# Walking a Minibinder Across a Luciferase Domain-Containing Protein

The target is a luciferase domain-containing protein from Xylariales; the sequence shown may be one domain of it.

Target sequence: MMNFSKITALTLDLFRQHRTIATTAVAILATGTSISLLSRIVSDYRAWYALGPNGLPLNIFGYLFQSAARTIARLDTREPAPYDQSQLLQSKRYGPLSLRSFLVAPLKLREGPRPEVPAFVGPHRQTSQKATSDTRAKQEEFLYALAAANPSVIQVKPSNLEGQLFQSVWLQDGVEVREEMRFSNGEFAHPHGEGSTHLILSLVDAAAAIESGWAERHRMSGVRNFMPWGFVMIYALRDEEEFRTWEEFMIASARYASGGETRIVIP

Starting binder sequence: RRRRRSSRFSEAFQEFMRRLMSGGGGISPDEFMEMFEELMEAAEDSDDDDPFTPPEQVFFAGVALIYFLSALRRR

Computed backbone of the complex, before any changes:
Amino acid sequence: MMNFSKITALTLDLFRQHRTIATTAVAILATGTSISLLSRIVSDYRAWYALGPNGLPLNIFGYLFQSAARTIARLDTREPAPYDQSQLLQSKRYGPLSLRSFLVAPLKLREGPRPEVPAFVGPHRQTSQKATSDTRAKQEEFLYALAAANPSVIQVKPSNLEGQLFQSVWLQDGVEVREEMRFSNGEFAHPHGEGSTHLILSLVDAAAAIESGWAERHRMSGVRNFMPWGFVMIYALRDEEEFRTWEEFMIASARYASGGETRIVIP
Amino acid sequence: RRRRRSSRFSEAFQEFMRRLMSGGGGISPDEFMEMFEELMEAAEDSDDDDPFTPPEQVFFAGVALIYFLSALRRR
């Protein structure tokens, strides 16, 4: 029979051995978890940086700003109407105009899957199905044509929302800027380098654009009265038929932004 | 009915976010601190007991820290 002192000693050694094994296992898991997390952060930063110049500083501080904004940004950017419409209409930002359609014809469904869009709060860009340089040139020509056809209502200026990087259409000086439009000081549409377009639509038209697969909201749309719920990104255009649909969105945006009663001449 | 302090906060928030997102190379640390202080004053003057939700508190704390670190680097 083993004496009581030896049993006690063996028992203590087993507890110490198991404690050491457990401590080592926890340290290994903690180290592995930390490396995995850092790798994901580095990968995320590189993906963000690869989107190129935008309104944020293209460095770690710009990345951290948009990362902090993720805490308040929305994830339901592809839901047509994730809000309580009656509640929105109680505010000064939205009214009967928000419930009108300014699209000329019913939207057809966009063919195929939506493009890939990283979940960054800024910049908001697609990474697949990008427009050609020809399409981009036509988009820019359309901005100037729209302004030339409507010189008392529309002007072209660099986008303030995109840090002066892209030409944009704005309400002309002296045209009333409604409460909904104050976040952009009258800027209502700008296309991006990859061919997507941010623009403001009525609530009805924004919901229709999302439901039919043409758009998604900016992640800040509907957050605190900053970007309105009608602030959406129209996906880049893949052919001439889609370009004509984009022109319809641009005209609808111009009609909505200018107050619905202004006759917008189609260029 | 009457213009409320929450309306003043909404306007300050819009300006803060617009300047932050549209800065074409960034806002100076001094400009940021002025805008941030104005935003915090508008939030404190709000009629609500707690004008910020927990996610918003995290956002503003994070942004203030980022600018604080940026200001320290300039020293």

Nothing here was tested at the bench: the structures, and every effect on binding, are a model's predictions.

## Arg3Lys

Arg3Lys was evaluated against the starting design, the first incumbent, and this binder was predicted to bind about as strongly. Residue 3 lies near the start of the binder's first helix. Its arginine sat close to the target's Lys92, an unhelpful pairing of two positive charges. The lysine made no steady contact with the target, and the binder's Glu56 lost its packing against the target's Arg224. The replacement kept the positive charge, which may be why so little changed. The starting design stayed the incumbent.

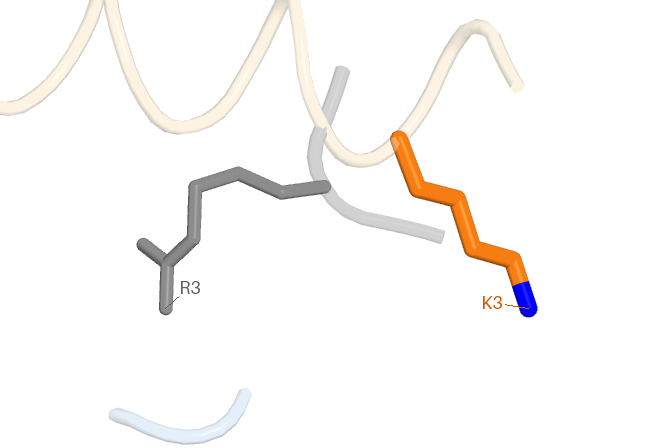
Arg3Lys, with the old side chain in gray and the new one in orange; target residues would be blue, but none is close enough to be drawn. Dashes in these pictures mark polar contacts in a single prediction; a bond that most other predictions lack is treated as absent in the text.

## Glu56His

Glu56His on the target: a probable impairment, by the model's prediction. Residue 56 is in the binder's third helix. In the incumbent, its glutamate formed a salt bridge with the target's Arg224 and also rested against Ile72. The model could not settle on a placement for the histidine variant, so its new contacts cannot be described. A likely reason for the drop is the loss of a negative charge facing Arg224, since histidine is neutral or positive. The incumbent was kept.

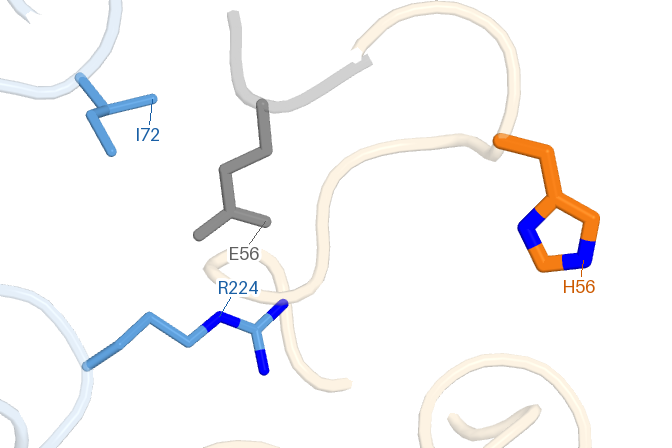
Glu56His, laid onto the earlier design's pose, with the target's Ile72 and Arg224.

## Arg18Met

Following Arg18Met, this binder was predicted to bind the target about as strongly as before. Residue 18 is in the first helix. The arginine's side chain had hydrogen-bonded to the backbone of the target's Phe183 and lain against Asn185. Methionine gave up that hydrogen bond and nestled against Phe183 and Phe226 instead. The result looks like an even trade, a polar contact exchanged for a greasy one. The change was not carried forward.

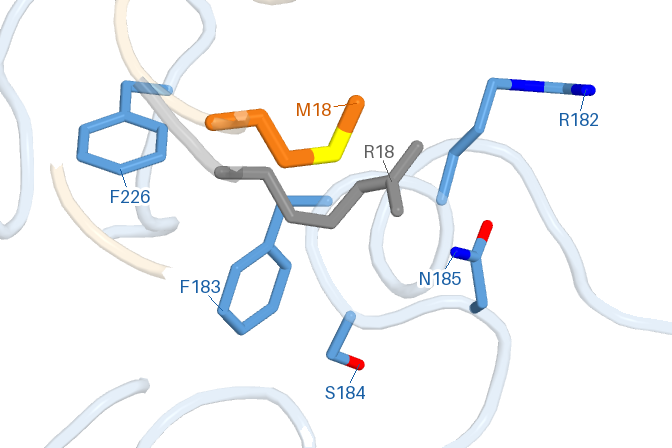
Arg18Met, with the target's Arg182, Phe183, Ser184, Asn185 and Phe226.

## Ser22Thr

Introducing Ser22Thr into the binder kept its predicted affinity for the target about the same. Residue 22 is close to the end of the first helix. The serine only grazed the target, near Gly55, Asn160, Leu161 and Gly163. Threonine, larger by one methyl group, made fuller contact with Asn160 and Leu161. That extra contact brought no predicted gain, and the contacts do not show why. The starting design remained the incumbent.

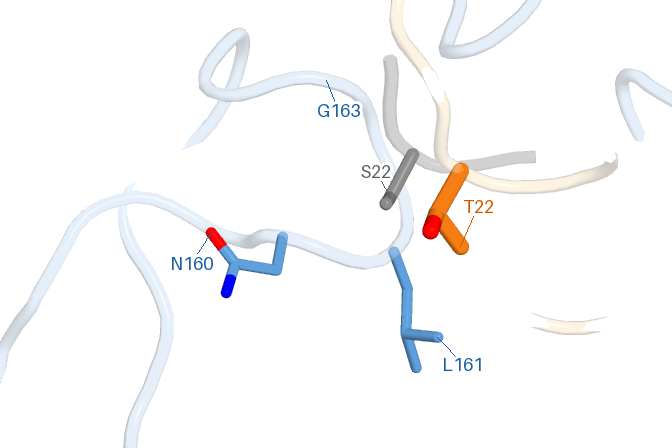
Ser22Thr, with the target's Asn160, Leu161 and Gly163.

## Arg18Leu/Glu56Ser

Arg18Leu/Glu56Ser was evaluated next, and this binder was predicted to bind more weakly than the incumbent. The first replacement removed the arginine that hydrogen-bonded to the backbone of the target's Phe183. The second removed the glutamate that formed the salt bridge with Arg224. Neither new side chain could be placed reliably. Serine carries no charge to answer Arg224, which may have contributed, but the two changes came together and this design cannot divide the blame. Both were dropped.

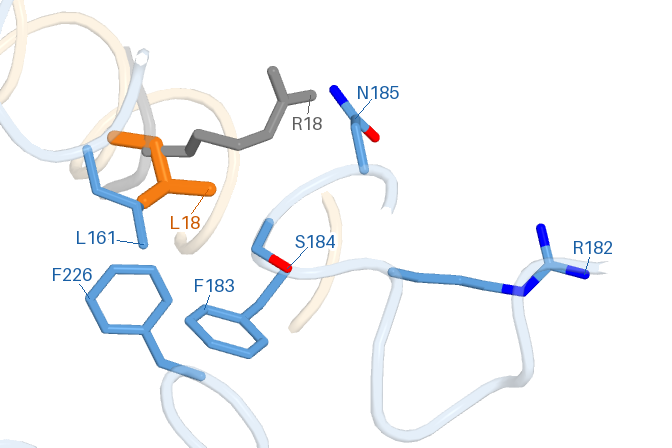
Arg18Leu, laid onto the earlier design's pose, with the target's Leu161, Arg182, Phe183, Ser184, Asn185 and Phe226.

## Phe52Tyr

Phe52Tyr on the target: a probable impairment, as predicted. Residue 52 is in the loop leading into the third helix, where the phenylalanine made only slight contact with the target's Arg224. Tyrosine keeps the aromatic ring and adds a hydroxyl group. The model reached no dependable pose for the variant, and so slight an original contact does not explain the loss. The incumbent did not change.

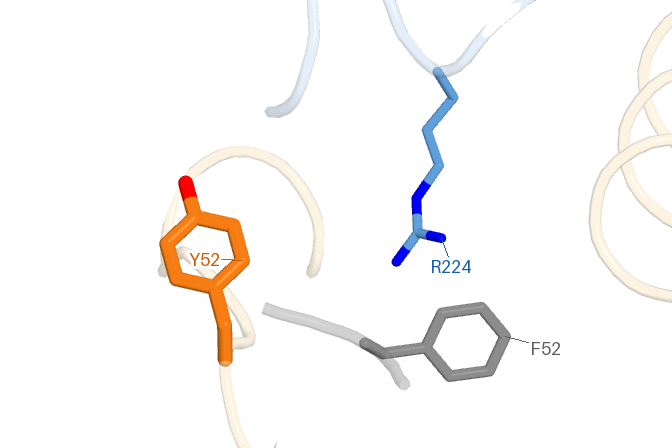
Phe52Tyr, laid onto the earlier design's pose, with the target's Arg224.

## Phe59His/Tyr67Met

Following Phe59His/Tyr67Met, this binder was predicted to bind the target more weakly. Both positions are in the third helix. Phe59 had lain against the target's Ala68, Ala69 and Ile72, a wholly nonpolar patch, while Tyr67 had no steady contact with the target. The variant's pose was too uncertain to read. Histidine's greater polarity may suit that patch poorly, but the simultaneous change at 67 leaves the cause unproven. Neither replacement was kept.

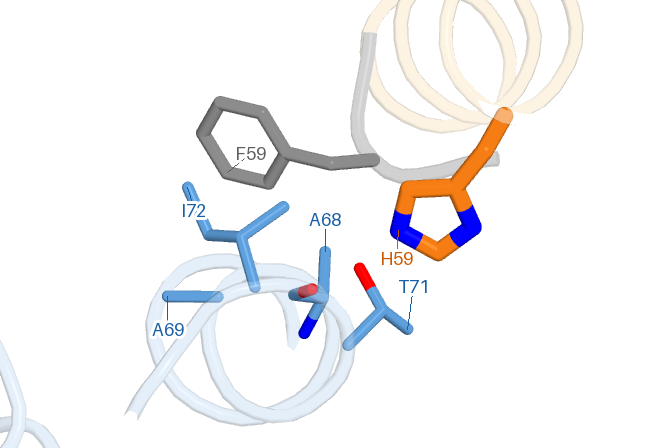
Phe59His, laid onto the earlier design's pose, with the target's Ala68, Ala69, Thr71 and Ile72.

## Glu56Asp

Introducing Glu56Asp into the binder lowered its predicted affinity for the target. This was the gentlest change yet at position 56, because aspartate has the same negative charge as glutamate on a side chain one carbon shorter. The glutamate had paired with the target's Arg224 and touched Ile72; no trustworthy placement emerged for the aspartate. Charge alone therefore seems not to be enough here, and the shorter reach is a plausible reason. The starting design was still the incumbent.

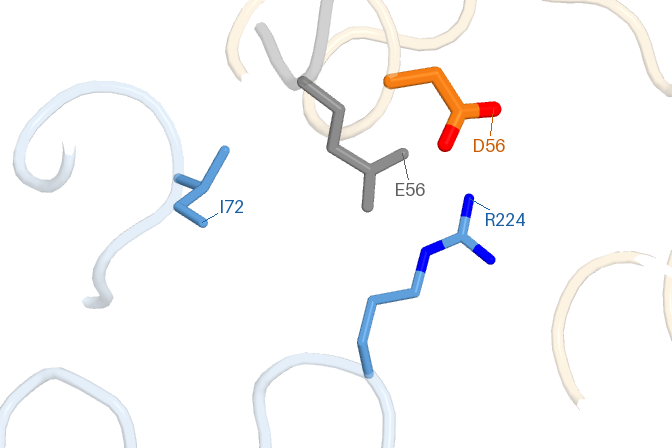
Glu56Asp, laid onto the earlier design's pose, with the target's Ile72 and Arg224.

## Met21Phe

Met21Phe was evaluated, and this binder was predicted to bind more strongly than the incumbent. Residue 21 is near the end of the first helix, where the methionine had only brushed the target's Gly55 and Leu161. The phenylalanine lay against Phe65, Val121, Met220 and Phe226. In exchange, the binder's Ile66 lost its contact with Phe65. The likely benefit is a larger, aromatic side chain meeting a nonpolar group of target residues. Met21Phe was carried forward, making this design the new incumbent.

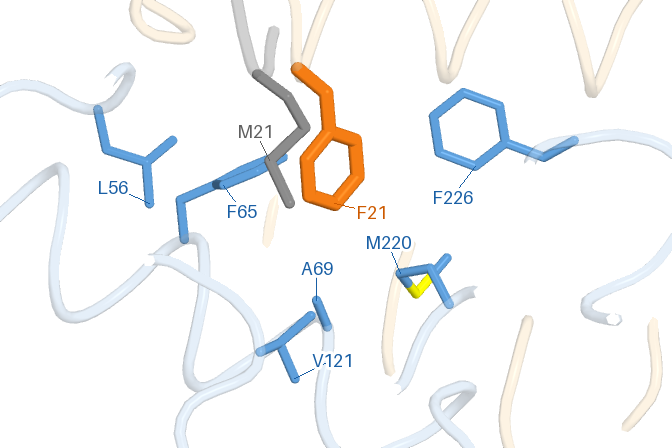
Met21Phe, with the target's Leu56, Phe65, Ala69, Val121, Met220 and Phe226.

## Glu11Arg

Glu11Arg on the target: a probable wash, according to the model. Residue 11 is in the first helix, and in the incumbent its glutamate made only marginal contact with the target's Asn225. The arginine found no steady partner. Reversing the charge would matter most beside a strongly charged neighbor, and neither side chain was engaged with one here. The glutamate stayed.

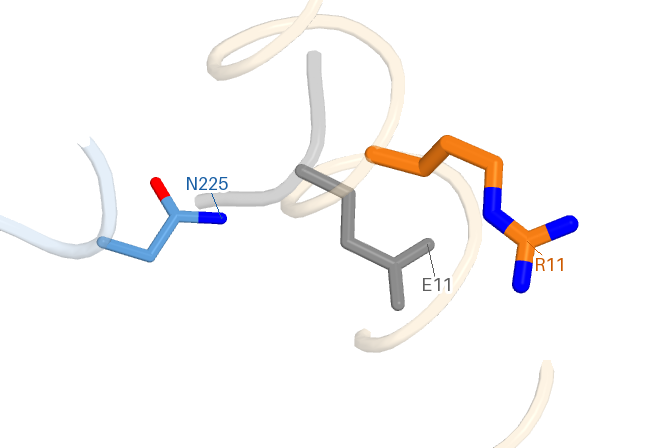
Glu11Arg, with the target's Asn225.

## Phe21Gln

Following Phe21Gln, this binder was predicted to bind the target far more weakly. The phenylalanine had been in contact with the target's Phe65, Val121, Met220 and Phe226. Glutamine is polar and has no aromatic ring, and the model offered no firm pose for it. The probable cause is that a polar side chain replaced a greasy one among nonpolar neighbors. The incumbent kept Phe21.

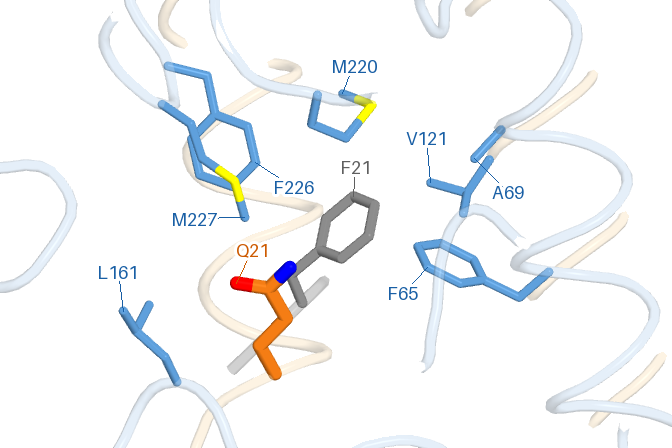
Phe21Gln, laid onto the earlier design's pose, with the target's Phe65, Ala69, Val121, Leu161, Met220, Phe226 and Met227.

## Leu20Met/Ser70Ala

Introducing Leu20Met/Ser70Ala into the binder raised its predicted affinity for the target. Residue 20 is in the first helix and residue 70 in the third. Their contacts kept the same partners: position 20 still met the target's Phe65, and position 70 still met Phe61. Elsewhere, the backbone of the binder's Gly23 gained a hydrogen bond with the backbone of Gly55. Both replacements keep or increase nonpolar character beside an aromatic residue, which may have helped, though their separate shares are unknown. Both were carried forward in a new incumbent.

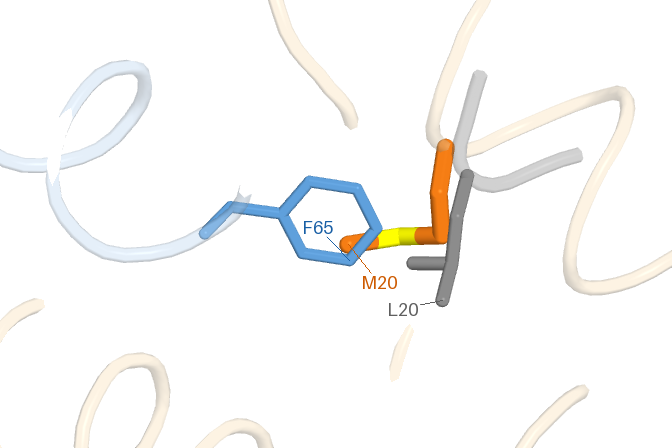
Leu20Met, with the target's Phe65.

## Met20Arg

Met20Arg was evaluated, and this binder was predicted to bind far more weakly than the incumbent. The methionine had rested against the target's Phe65. Arginine is long enough to reach widely, but it brings a positive charge to a spot where the recorded partner is a nonpolar ring. That mismatch is the likeliest reason for the large drop, although the variant's pose was too unsettled to show it directly. Met20 was retained.

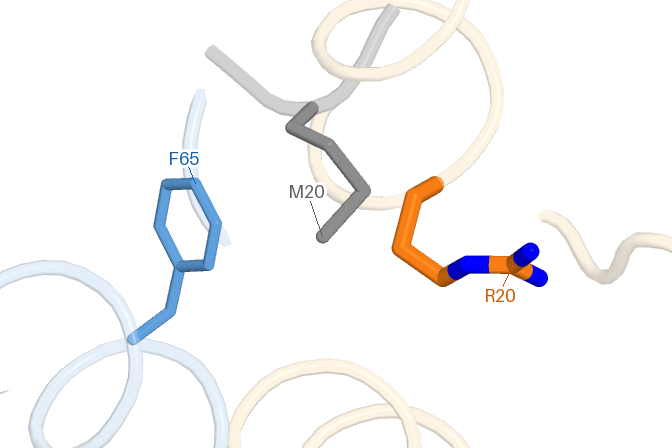
Met20Arg, laid onto the earlier design's pose, with the target's Phe65.

## Phe13Ile/Ile66Val

Phe13Ile/Ile66Val on the target: a probable and large impairment, as predicted. Residue 13, in the first helix, touched the target's Arg224 before and after the change. Residue 66, in the third, likewise kept its contacts with Phe61 and Leu64. Nearby, Ser10 exchanged a hydrogen bond from its backbone to Asn225 for one from its side chain, and Gln14 lost contact with Phe183. Both new side chains are smaller, so lost bulk may have contributed, but these modest shifts do not account for so large a fall. Nor can the two replacements be separated. The incumbent stood.

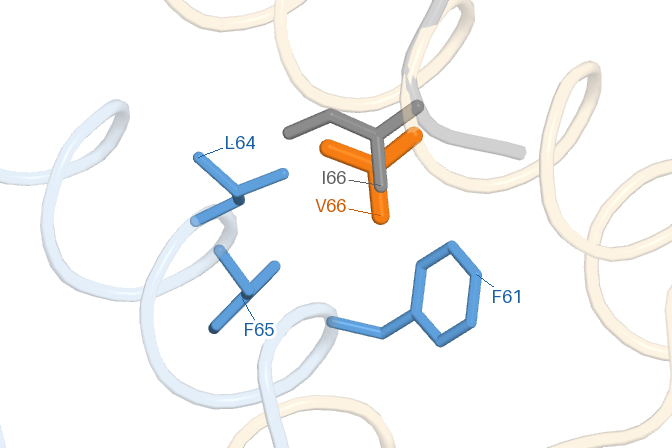
Ile66Val, with the target's Phe61, Leu64 and Phe65.

## Arg18Leu

Following Arg18Leu, this binder was predicted to bind the target more strongly. In this incumbent, the arginine's side chain hydrogen-bonded to the backbone of the target's Phe183. Leucine gave that up and settled against Phe226. A nonpolar side chain plausibly suits that aromatic neighbor, yet Arg18Met had also reached Phe226 in the starting design without a predicted gain. The contacts do not explain the difference, and the surrounding binder had changed in the meantime. Arg18Leu was carried forward.

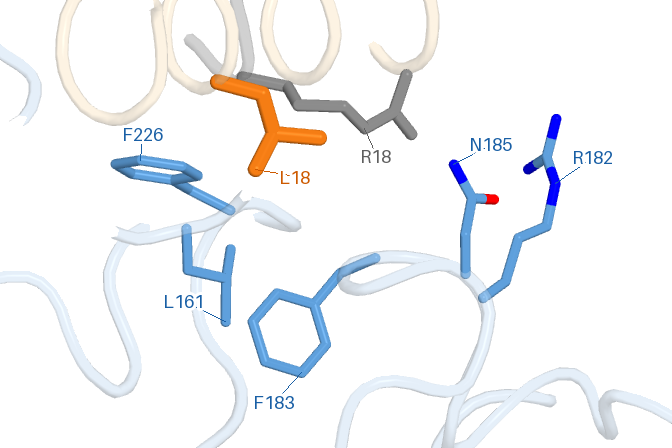
Arg18Leu, with the target's Leu161, Arg182, Phe183, Asn185 and Phe226.

## Pro55Asn/Gly62Leu

Introducing Pro55Asn/Gly62Leu into the binder raised its predicted affinity for the target. Both residues are in the third helix. Pro55 had hydrogen-bonded to the target's Thr71 through its own backbone; Asn55 instead used its side chain to bond to the backbone of Thr71. Gly62, which has no side chain beyond a hydrogen, had scarcely met Ala68, whereas Leu62 lay against it. Added nonpolar contact at 62 is a reasonable partial explanation, but the two effects were not isolated. Both replacements were carried forward.

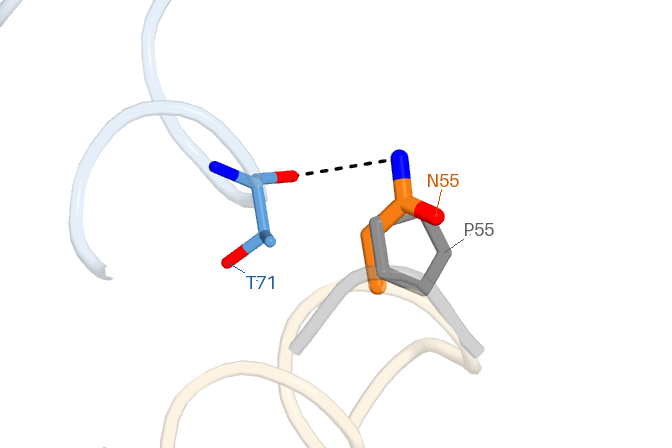
Pro55Asn, with the target's Thr71.

## The Final Design

This last design was the overall best, predicted to bind far more strongly than the starting one. It combined Met21Phe, Leu20Met/Ser70Ala, Arg18Leu and Pro55Asn/Gly62Leu.

Final binder sequence: RRRRRSSRFSEAFQEFMLRMFSGGGGISPDEFMEMFEELMEAAEDSDDDDPFTPNEQVFFALVALIYFLAALRRR

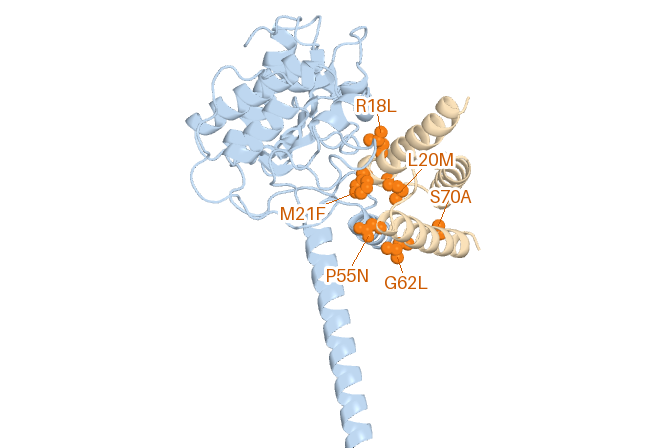
The whole final complex, with the target in pale blue, the binder in pale orange, and the side chains that differ from the start as orange spheres.

## What This Target Wants from a Binder

The predictions favor a largely nonpolar face on the binder's first and third helices. Position 21 carries much of it: phenylalanine was favored over methionine, and glutamine was strongly disfavored. In the final model, Phe21 meets the target's Leu56, Phe65, Val121, Gly122 and Phe226. Position 20, facing Phe65, wants an uncharged, greasy side chain; methionine arrived in a favorable pair, and arginine was strongly disfavored. At 18, leucine beside Phe226 was favored in the later design, while methionine was neutral in the earlier one.

On the third helix, Phe59 and Leu62 cover the nonpolar stretch around Ala68, Ala69 and Ile72. Keeping an aromatic at 59 and filling position 62 both look sensible, though each was tested only alongside another change. The same doubt applies to keeping bulk at 13 and 66, and to asparagine at 55, which bonds to the backbone of Thr71.

The clearest polar requirement is glutamate at 56, paired with the target's Arg224. Histidine and the shorter aspartate were both disfavored, as was serine in a paired change. Phenylalanine at 52 was favored over tyrosine, for reasons the contacts leave open. Positions 3, 11 and 22 tolerated the replacements tried, so they offer room for other needs. Above all, the predictions advise against placing polar or charged side chains at 20 and 21, or giving up the glutamate that answers Arg224.